# Shaping a minibinder along a strand of a small heat shock protein

The target was an SHSP domain-containing protein from Cicadellinae: MITRPELSHMASPSSNSSSSFVIDKDGLKLTLDVQQYRPEDLTVRVVDDFIIVEGKHEERSNTGGYVSLQFTRQFKIPTDIDREALKSHLSSDGILQIEAPKLQKLSPSEGRTIPITQTNRPALKKAE

The starting design was a 63-residue minibinder: NPPSYPYVIDKYRIVIEENGRPYQVDFVREGNRPIRPIVPPDVTREQFERALRIFRERYPHLQ

The two are predicted to dock like this:
Amino acid sequence: MITRPELSHMASPSSNSSSSFVIDKDGLKLTLDVQQYRPEDLTVRVVDDFIIVEGKHEERSNTGGYVSLQFTRQFKIPTDIDREALKSHLSSDGILQIEAPKLQKLSPSEGRTIPITQTNRPALKKAE
Amino acid sequence: NPPSYPYVIDKYRIVIEENGRPYQVDFVREGNRPIRPIVPPDVTREQFERALRIFRERYPHLQ
Repeated sequence: MITRPELSHMASPSSNSSSSFVIDKDGLKLTLDVQQYRPEDLTVRVVDDFIIVEGKHEERSNTGGYVSLQFTRQFKIPTDIDREALKSHLSSDGILQIEAPKLQKLSPSEGRTIPITQTNRPALKKAE
Repeated sequence: NPPSYPYVIDKYRIVIEENGRPYQVDFVREGNRPIRPIVPPDVTREQFERALRIFRERYPHLQ
């Protein structure tokens, strides 16, 4: 039994500017509206190449029931972002900002000399 | 190799308990597509409309 209510009768559902994920020459900036959640109900984690933002909020209704609001969002971190420098800030009006700079580039002028270590052993082992 | 979409689906779950029996509606966005509800077969139209009203009220920026 499939019920697919017509979400199309909602005005302008496809373009939403309440959140943003921007990567430019200065770094990464992620902005989320999480005003429904207390700070203790929010979690920001980095797992592998992803920032994972989760939230859960529960309200008791006047009739003794409850309403639970849950979300999970995952954002891929580009390889040129310094993920060890990620910072998160939550404003008083419920805006979560997550920022990180680009990785600091190595100097390109000369490259890197790799030392040669002499093992004083042959590369091939003899069969016993 | 611009990815078309995030590798992960955004999910917003509304759980409502009435008379000791909970029901849920998920609102899911895959990449840049419009938000789409996922409604279990046991959820009535009235229950869905209540969940939709709560979703729109609490996440007005996602409409």

Let's begin with the site. The binder's first strand lay alongside a target strand, making backbone hydrogen bonds to the target's Tyr66, Ser68, Gln70 and Thr72. Nearby, Ile54 of the binder's helix rested on target Val67, while binder Arg58 reached target Gln36, Glu59 and Leu69.

Every structure and every shift in binding here came from computation, and none was checked by experiment. Each candidate was made from the best design so far, which I'll call the template, and compared with it.

## 1. Ile14 to Met

Changing binder Ile14 to Met gave a predicted loss, so Ile stayed. On the first strand, Ile had only grazed target residues Val67 to Leu69. Met packed against Leu69, but the pose moved, and binder Arg13 and Val15 lost their packing on target Gln70 and Ser68. Perhaps Ile, whose branched beta carbon suits strands, held this stretch in better shape.

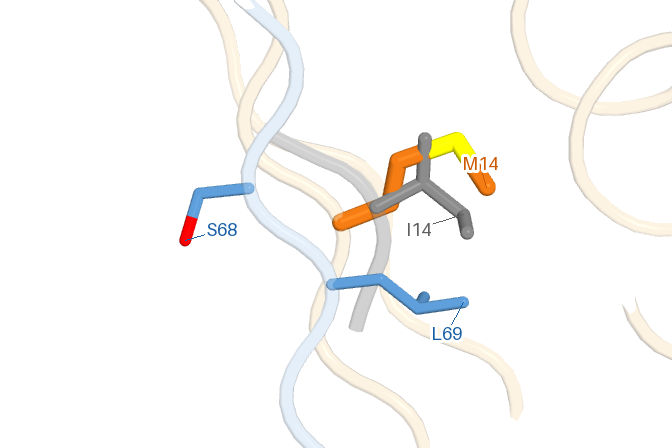
Ile14 to Met, with the old binder overlaid on the new pose: old side chain gray, new one orange, and target Ser68 and Leu69 blue. Dashes in these pictures mark polar contacts in a single prediction; the description keeps to bonds found in a majority of the models.

## 2. Lys11 to Pro

With binder Lys11 changed to Pro, predicted affinity fell sharply, and the candidate was dropped. Lys11 had shared a backbone hydrogen bond with target Thr72. Proline lacks an amide hydrogen and restricts the backbone, so it probably disrupted strand pairing, although no reliable bound structure emerged to show this.

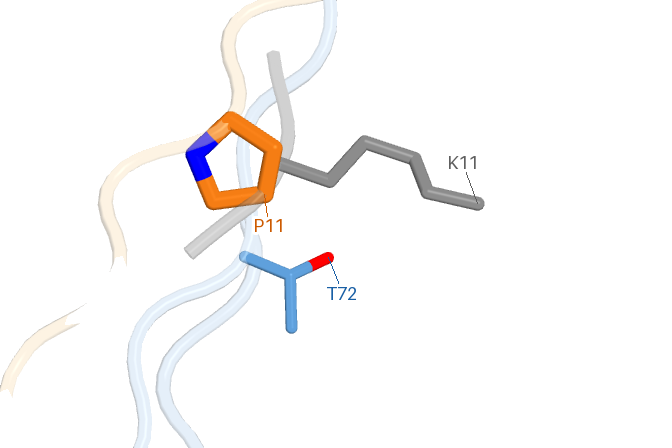
Lys11 to Pro, beside target Thr72.

## 3. Glu17 to Asp

Binder Glu17 to Asp was predicted to be tolerated. Both versions of this strand residue packed against target Tyr66 and bonded to its backbone, which a shorter side chain need not prevent. Binder Arg58 and His61 lost some packing elsewhere, at no evident cost. The template kept Glu.

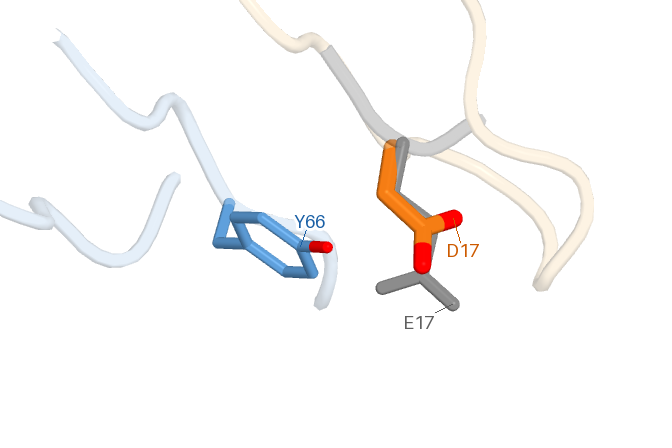
Glu17 to Asp near target Tyr66, with the old binder overlaid on the new pose.

## 4. Arg29 to Leu and Tyr59 to Lys

This candidate combined binder Arg29 to Leu with Tyr59 to Lys, and predicted affinity hardly moved. On the second strand, Leu removed a positive charge that had sat near target Arg73. In the loop after the helix, Lys gave up the tyrosine's hydrogen bond to target Tyr37 and merely brushed target Gln36. A benefit and a cost may have cancelled, but neither change was tested alone, and neither was kept.

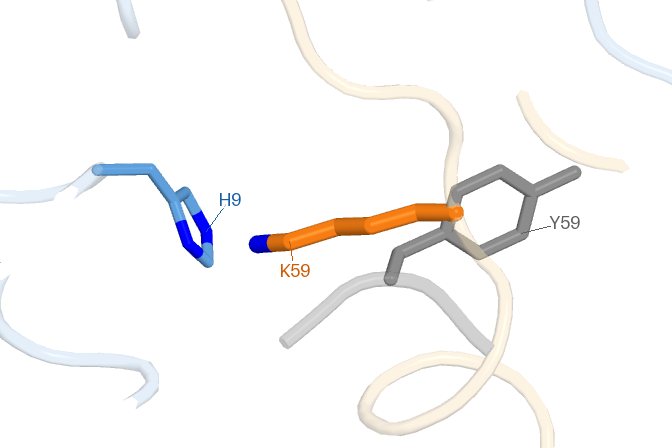
Tyr59 to Lys with target His9, the old binder superimposed on the new pose.

## 5. Val8 to Ala and Lys11 to Pro

Binder Val8 to Ala together with Lys11 to Pro produced a large predicted loss, and both were discarded. In the template's first strand, Val8 had scarcely reached target Gln74, while Lys11 paired with target Thr72. Again, the binder could not be placed with confidence. Proline alone had been enough to do that, so we learned little about alanine.

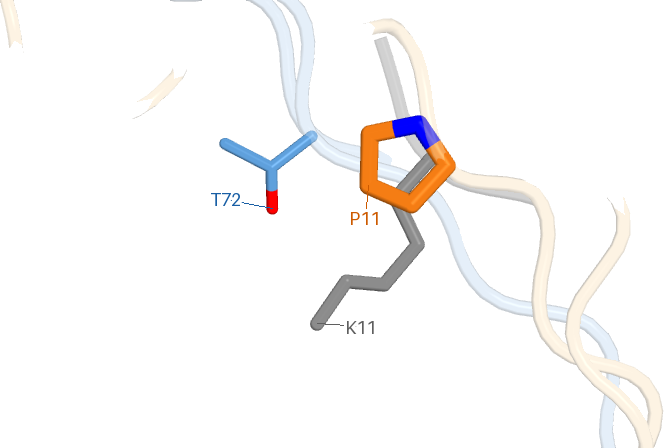
The Lys11 to Pro change in this pair, with target Thr72.

## 6. Phe48 to Leu

In the binder's helix, Phe48 to Leu was predicted to be neutral. Neither side chain made a lasting contact with the target, which may explain why the aromatic ring was dispensable, even though the pose shifted. The template stayed as it was.

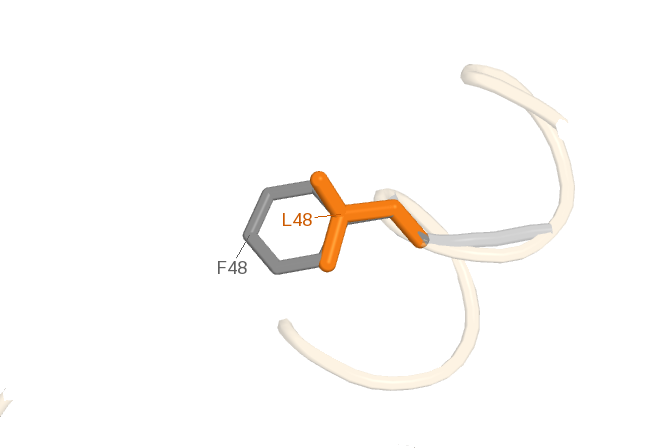
Phe48 to Leu, with the old binder overlaid on the new pose and no target residue near enough to draw.

## 7. Val15 to Gln

Back on the first strand, binder Val15 to Gln left predicted binding about level and was not adopted. Val had packed against target Tyr66 and Ser68. Gln lost that packing but preserved the backbone hydrogen bond to Ser68, suggesting that strand pairing could accommodate a polar side chain here.

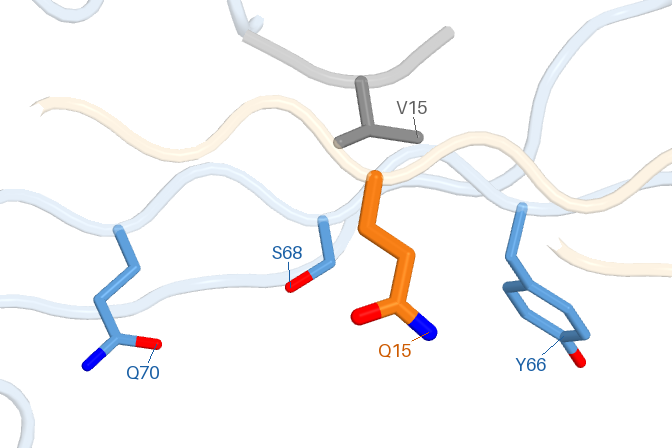
Val15 to Gln among target Tyr66, Ser68 and Gln70.

## 8. Asp10 to Tyr

Binder Asp10 to Tyr was predicted to impair binding, so Asp remained. From the first strand, Asp had both packed against target Arg73 and formed a salt bridge with it. Tyr retained only the packing. The missing negative charge was the likely cost, and new contacts from binder Ile14 and Arg58 did not make up for it.

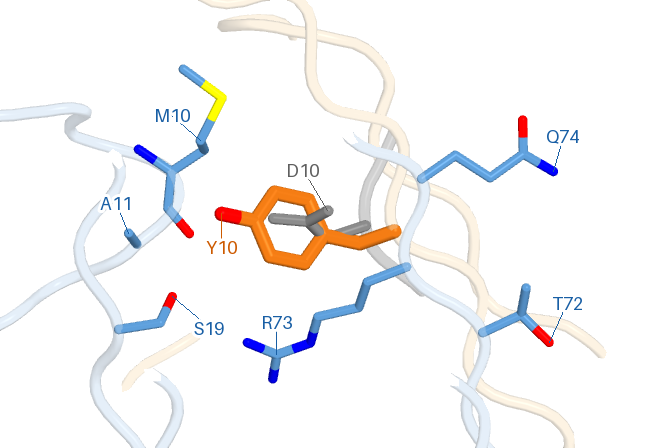
Asp10 to Tyr, with target residues including Thr72, Arg73 and Gln74.

## 9. Val15 to Ile

The modelled interface improved when binder Val15 was changed to Ile, and this became the template. Ile kept the backbone bond and packing with target Ser68, though not the packing on target Tyr66. As the pose adjusted, binder Ile14 settled against target Leu69. Ile adds a carbon while retaining valine's beta branching, a combination that may have seated the strand better.

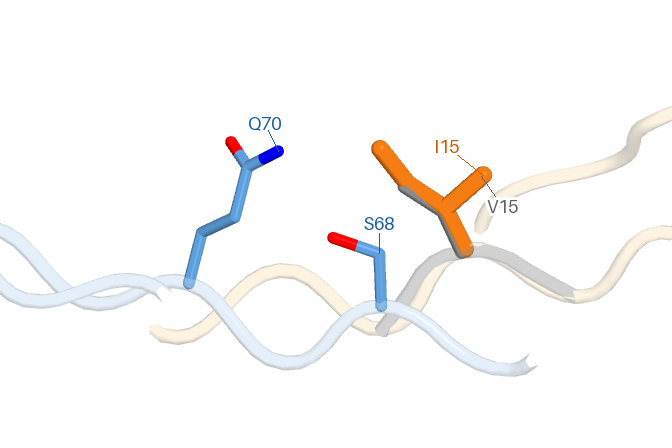
Val15 to Ile near target Ser68 and Gln70, with the old binder overlaid on the new pose.

## 10. Lys11 to Asn

Binder Lys11 to Asn brought neither a predicted gain nor a loss, and the template kept Lys. The backbone hydrogen bond to target Thr72 survived, and binder Val8 picked up packing on target Arg73. Set beside proline, this suggested that position 11 depended more on its backbone than on its charge.

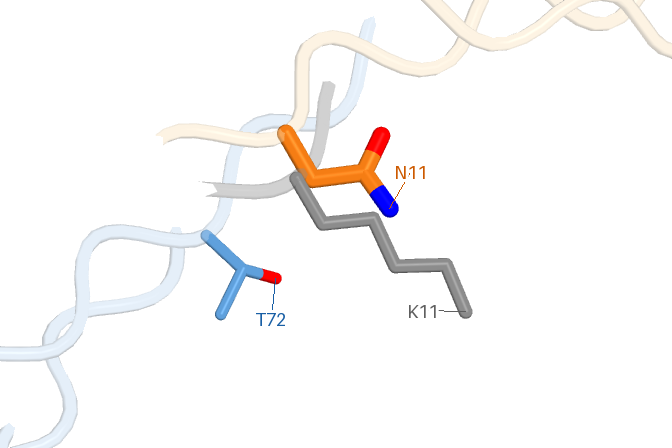
Lys11 to Asn, next to target Thr72.

## 11. Tyr59 to Trp

In the binder's last loop, Tyr59 to Trp was predicted to be tolerated. Tyr had leaned on target Tyr37 and hydrogen bonded to it. Trp lost the bond but spread its larger ring across target Tyr37 and Leu69. That appeared to be an even trade, and Tyr stayed.

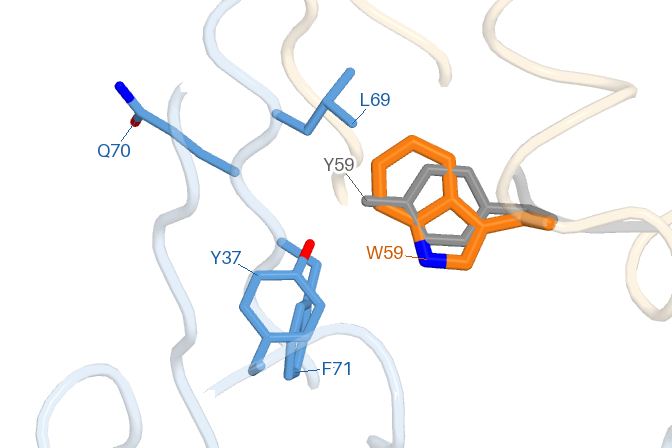
Tyr59 to Trp with target Tyr37, Leu69, Gln70 and Phe71, the old binder superimposed on the new pose.

## 12. Val8 to Ser

Predicted affinity rose greatly with binder Val8 to Ser, and the change was carried forward. In the template, this strand residue had packed against target Phe75, and Ser did the same. A small polar side chain may have been easier to accommodate, but the contacts did not explain so large an effect.

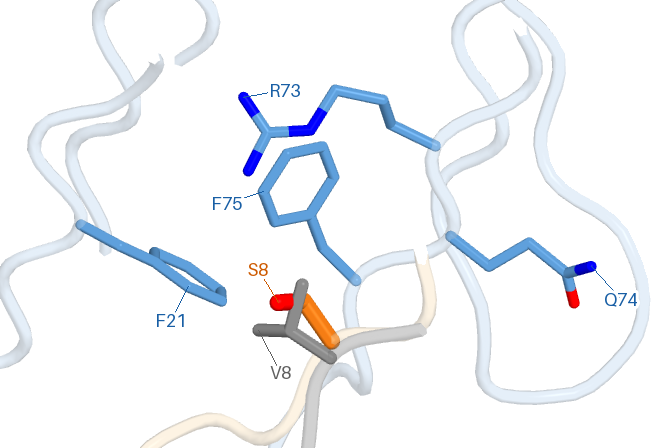
Val8 to Ser among target Phe21, Arg73, Gln74 and Phe75.

## 13. Asp10 to Asn and Arg29 to Lys

Together, binder Asp10 to Asn and Arg29 to Lys were predicted to be severely damaging, and the template stood. Asn still packed on target Arg73 but could not form the salt bridge. Lys29 no longer sat near that arginine and only skimmed target Ser15. The two changes were not separated, but Asp10 to Tyr had also removed the charge and fared poorly, making the salt bridge my main suspect.

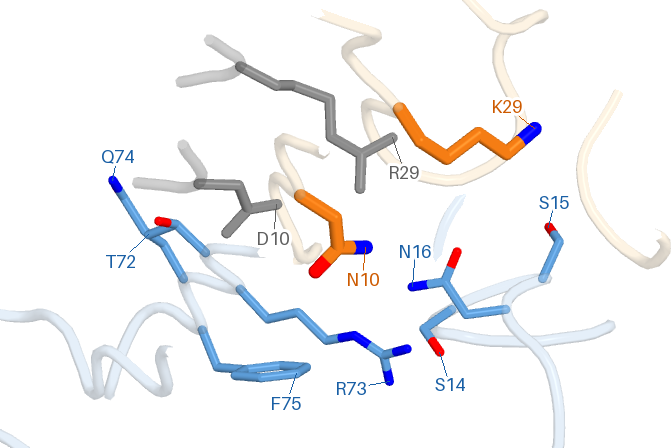
Asp10 to Asn and Arg29 to Lys, with target residues including Ser15 and Arg73.

## 14. Lys11 to Asn and Glu46 to Arg

Pairing binder Lys11 to Asn with Glu46 to Arg was predicted to be advantageous, and both entered the template. Asn maintained the backbone bond to target Thr72, while helix position 46 had no persistent target contact before or after. In the shifted pose, binder Tyr5 packed against target Ile23, Lys76 and Pro78, which may account for the gain. Asn had been neutral on an earlier template, but Arg was never tried alone, so I can credit only the pair.

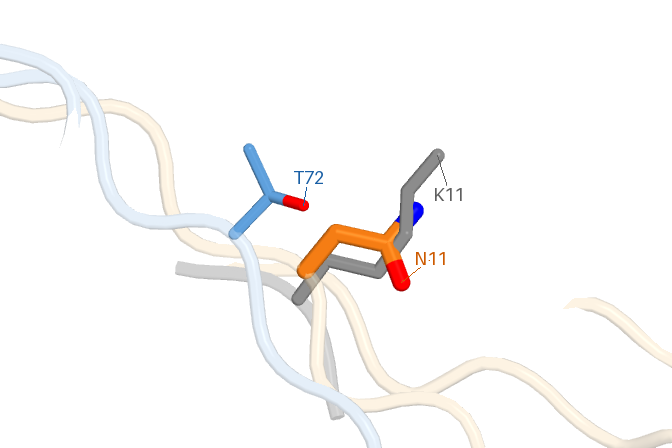
The Lys11 to Asn change in this pair, with target Thr72.

## 15. Ile14 to Leu

With binder Ile14 changed to Leu, the modelled interface deteriorated, so Ile was retained. Ile had made only glancing contact with target Ser68 and Leu69. Leu packed against Leu69, while binder Arg13 lost its packing on target Gln70, just as with Met. Both replacements lack beta branching, which supported the idea that strand shape mattered more here than added contact.

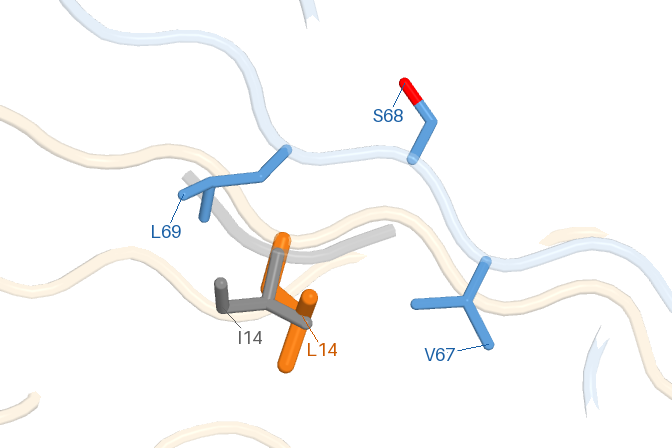
Ile14 to Leu beside target Val67, Ser68 and Leu69.

## 16. Tyr7 to Leu

Binder Tyr7 to Leu led to a predicted loss and was set aside. Near the start of the strand, Tyr had packed against target Phe50 and Lys76 and bonded to the backbone of Lys76. Leu instead contacted target Phe21, on which binder Pro6 no longer packed. The aromatic ring probably helped hold this end of the strand in place.

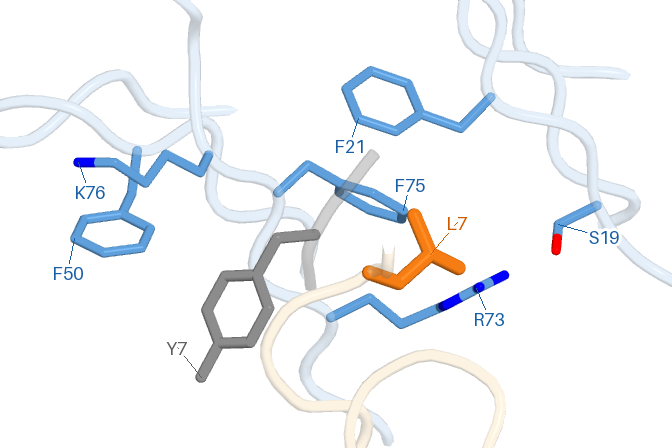
Tyr7 to Leu, with target residues including Phe21, Phe50 and Lys76.

## What the predictions favored

The best design overall was: NPPSYPYSIDNYRIIIEENGRPYQVDFVREGNRPIRPIVPPDVTRRQFERALRIFRERYPHLQ

It carried Val8 to Ser, Lys11 to Asn, Val15 to Ile and Glu46 to Arg. Its interface was modelled with confidence, and its predicted gain over the start was large.

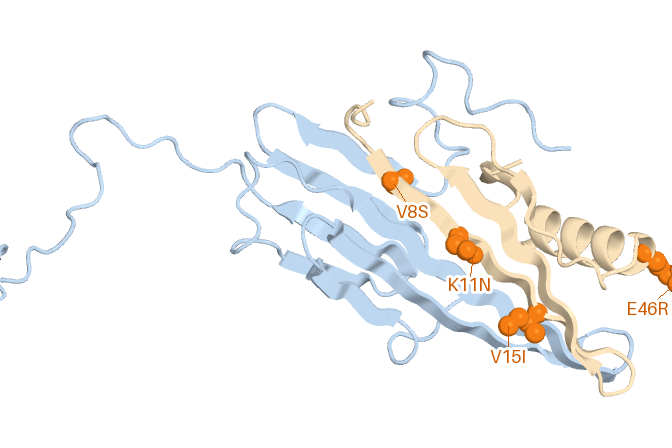
The whole final complex, with the target pale blue, the binder pale orange and the side chains that differ from the start as orange spheres.

So what did this target want? The predictions favored a binder strand paired along target Tyr66 to Lys76, through backbone bonds from binder positions 7, 9, 11, 13, 15 and 17. On that strand they preferred aromatic Tyr at 7, small polar Ser at 8, a negative charge at 10 facing target Arg73, and beta-branched Ile at 14 and 15. Asn11 and Arg46 were favored as a pair.

Around the strand pairing, binder Tyr5 lay against target Ile23 and Pro78, binder Tyr12 and Ile54 covered target Phe71 and Val67, and binder Arg58 formed a salt bridge with target Glu59. Those positions were never varied, so their preferences remained open. Binder position 59 accepted either Tyr or Trp.

Within the binder, the predictions argued against Met or Leu at 14, Leu at 7, removing the charge at 10, and proline at 11, in the middle of the paired strand.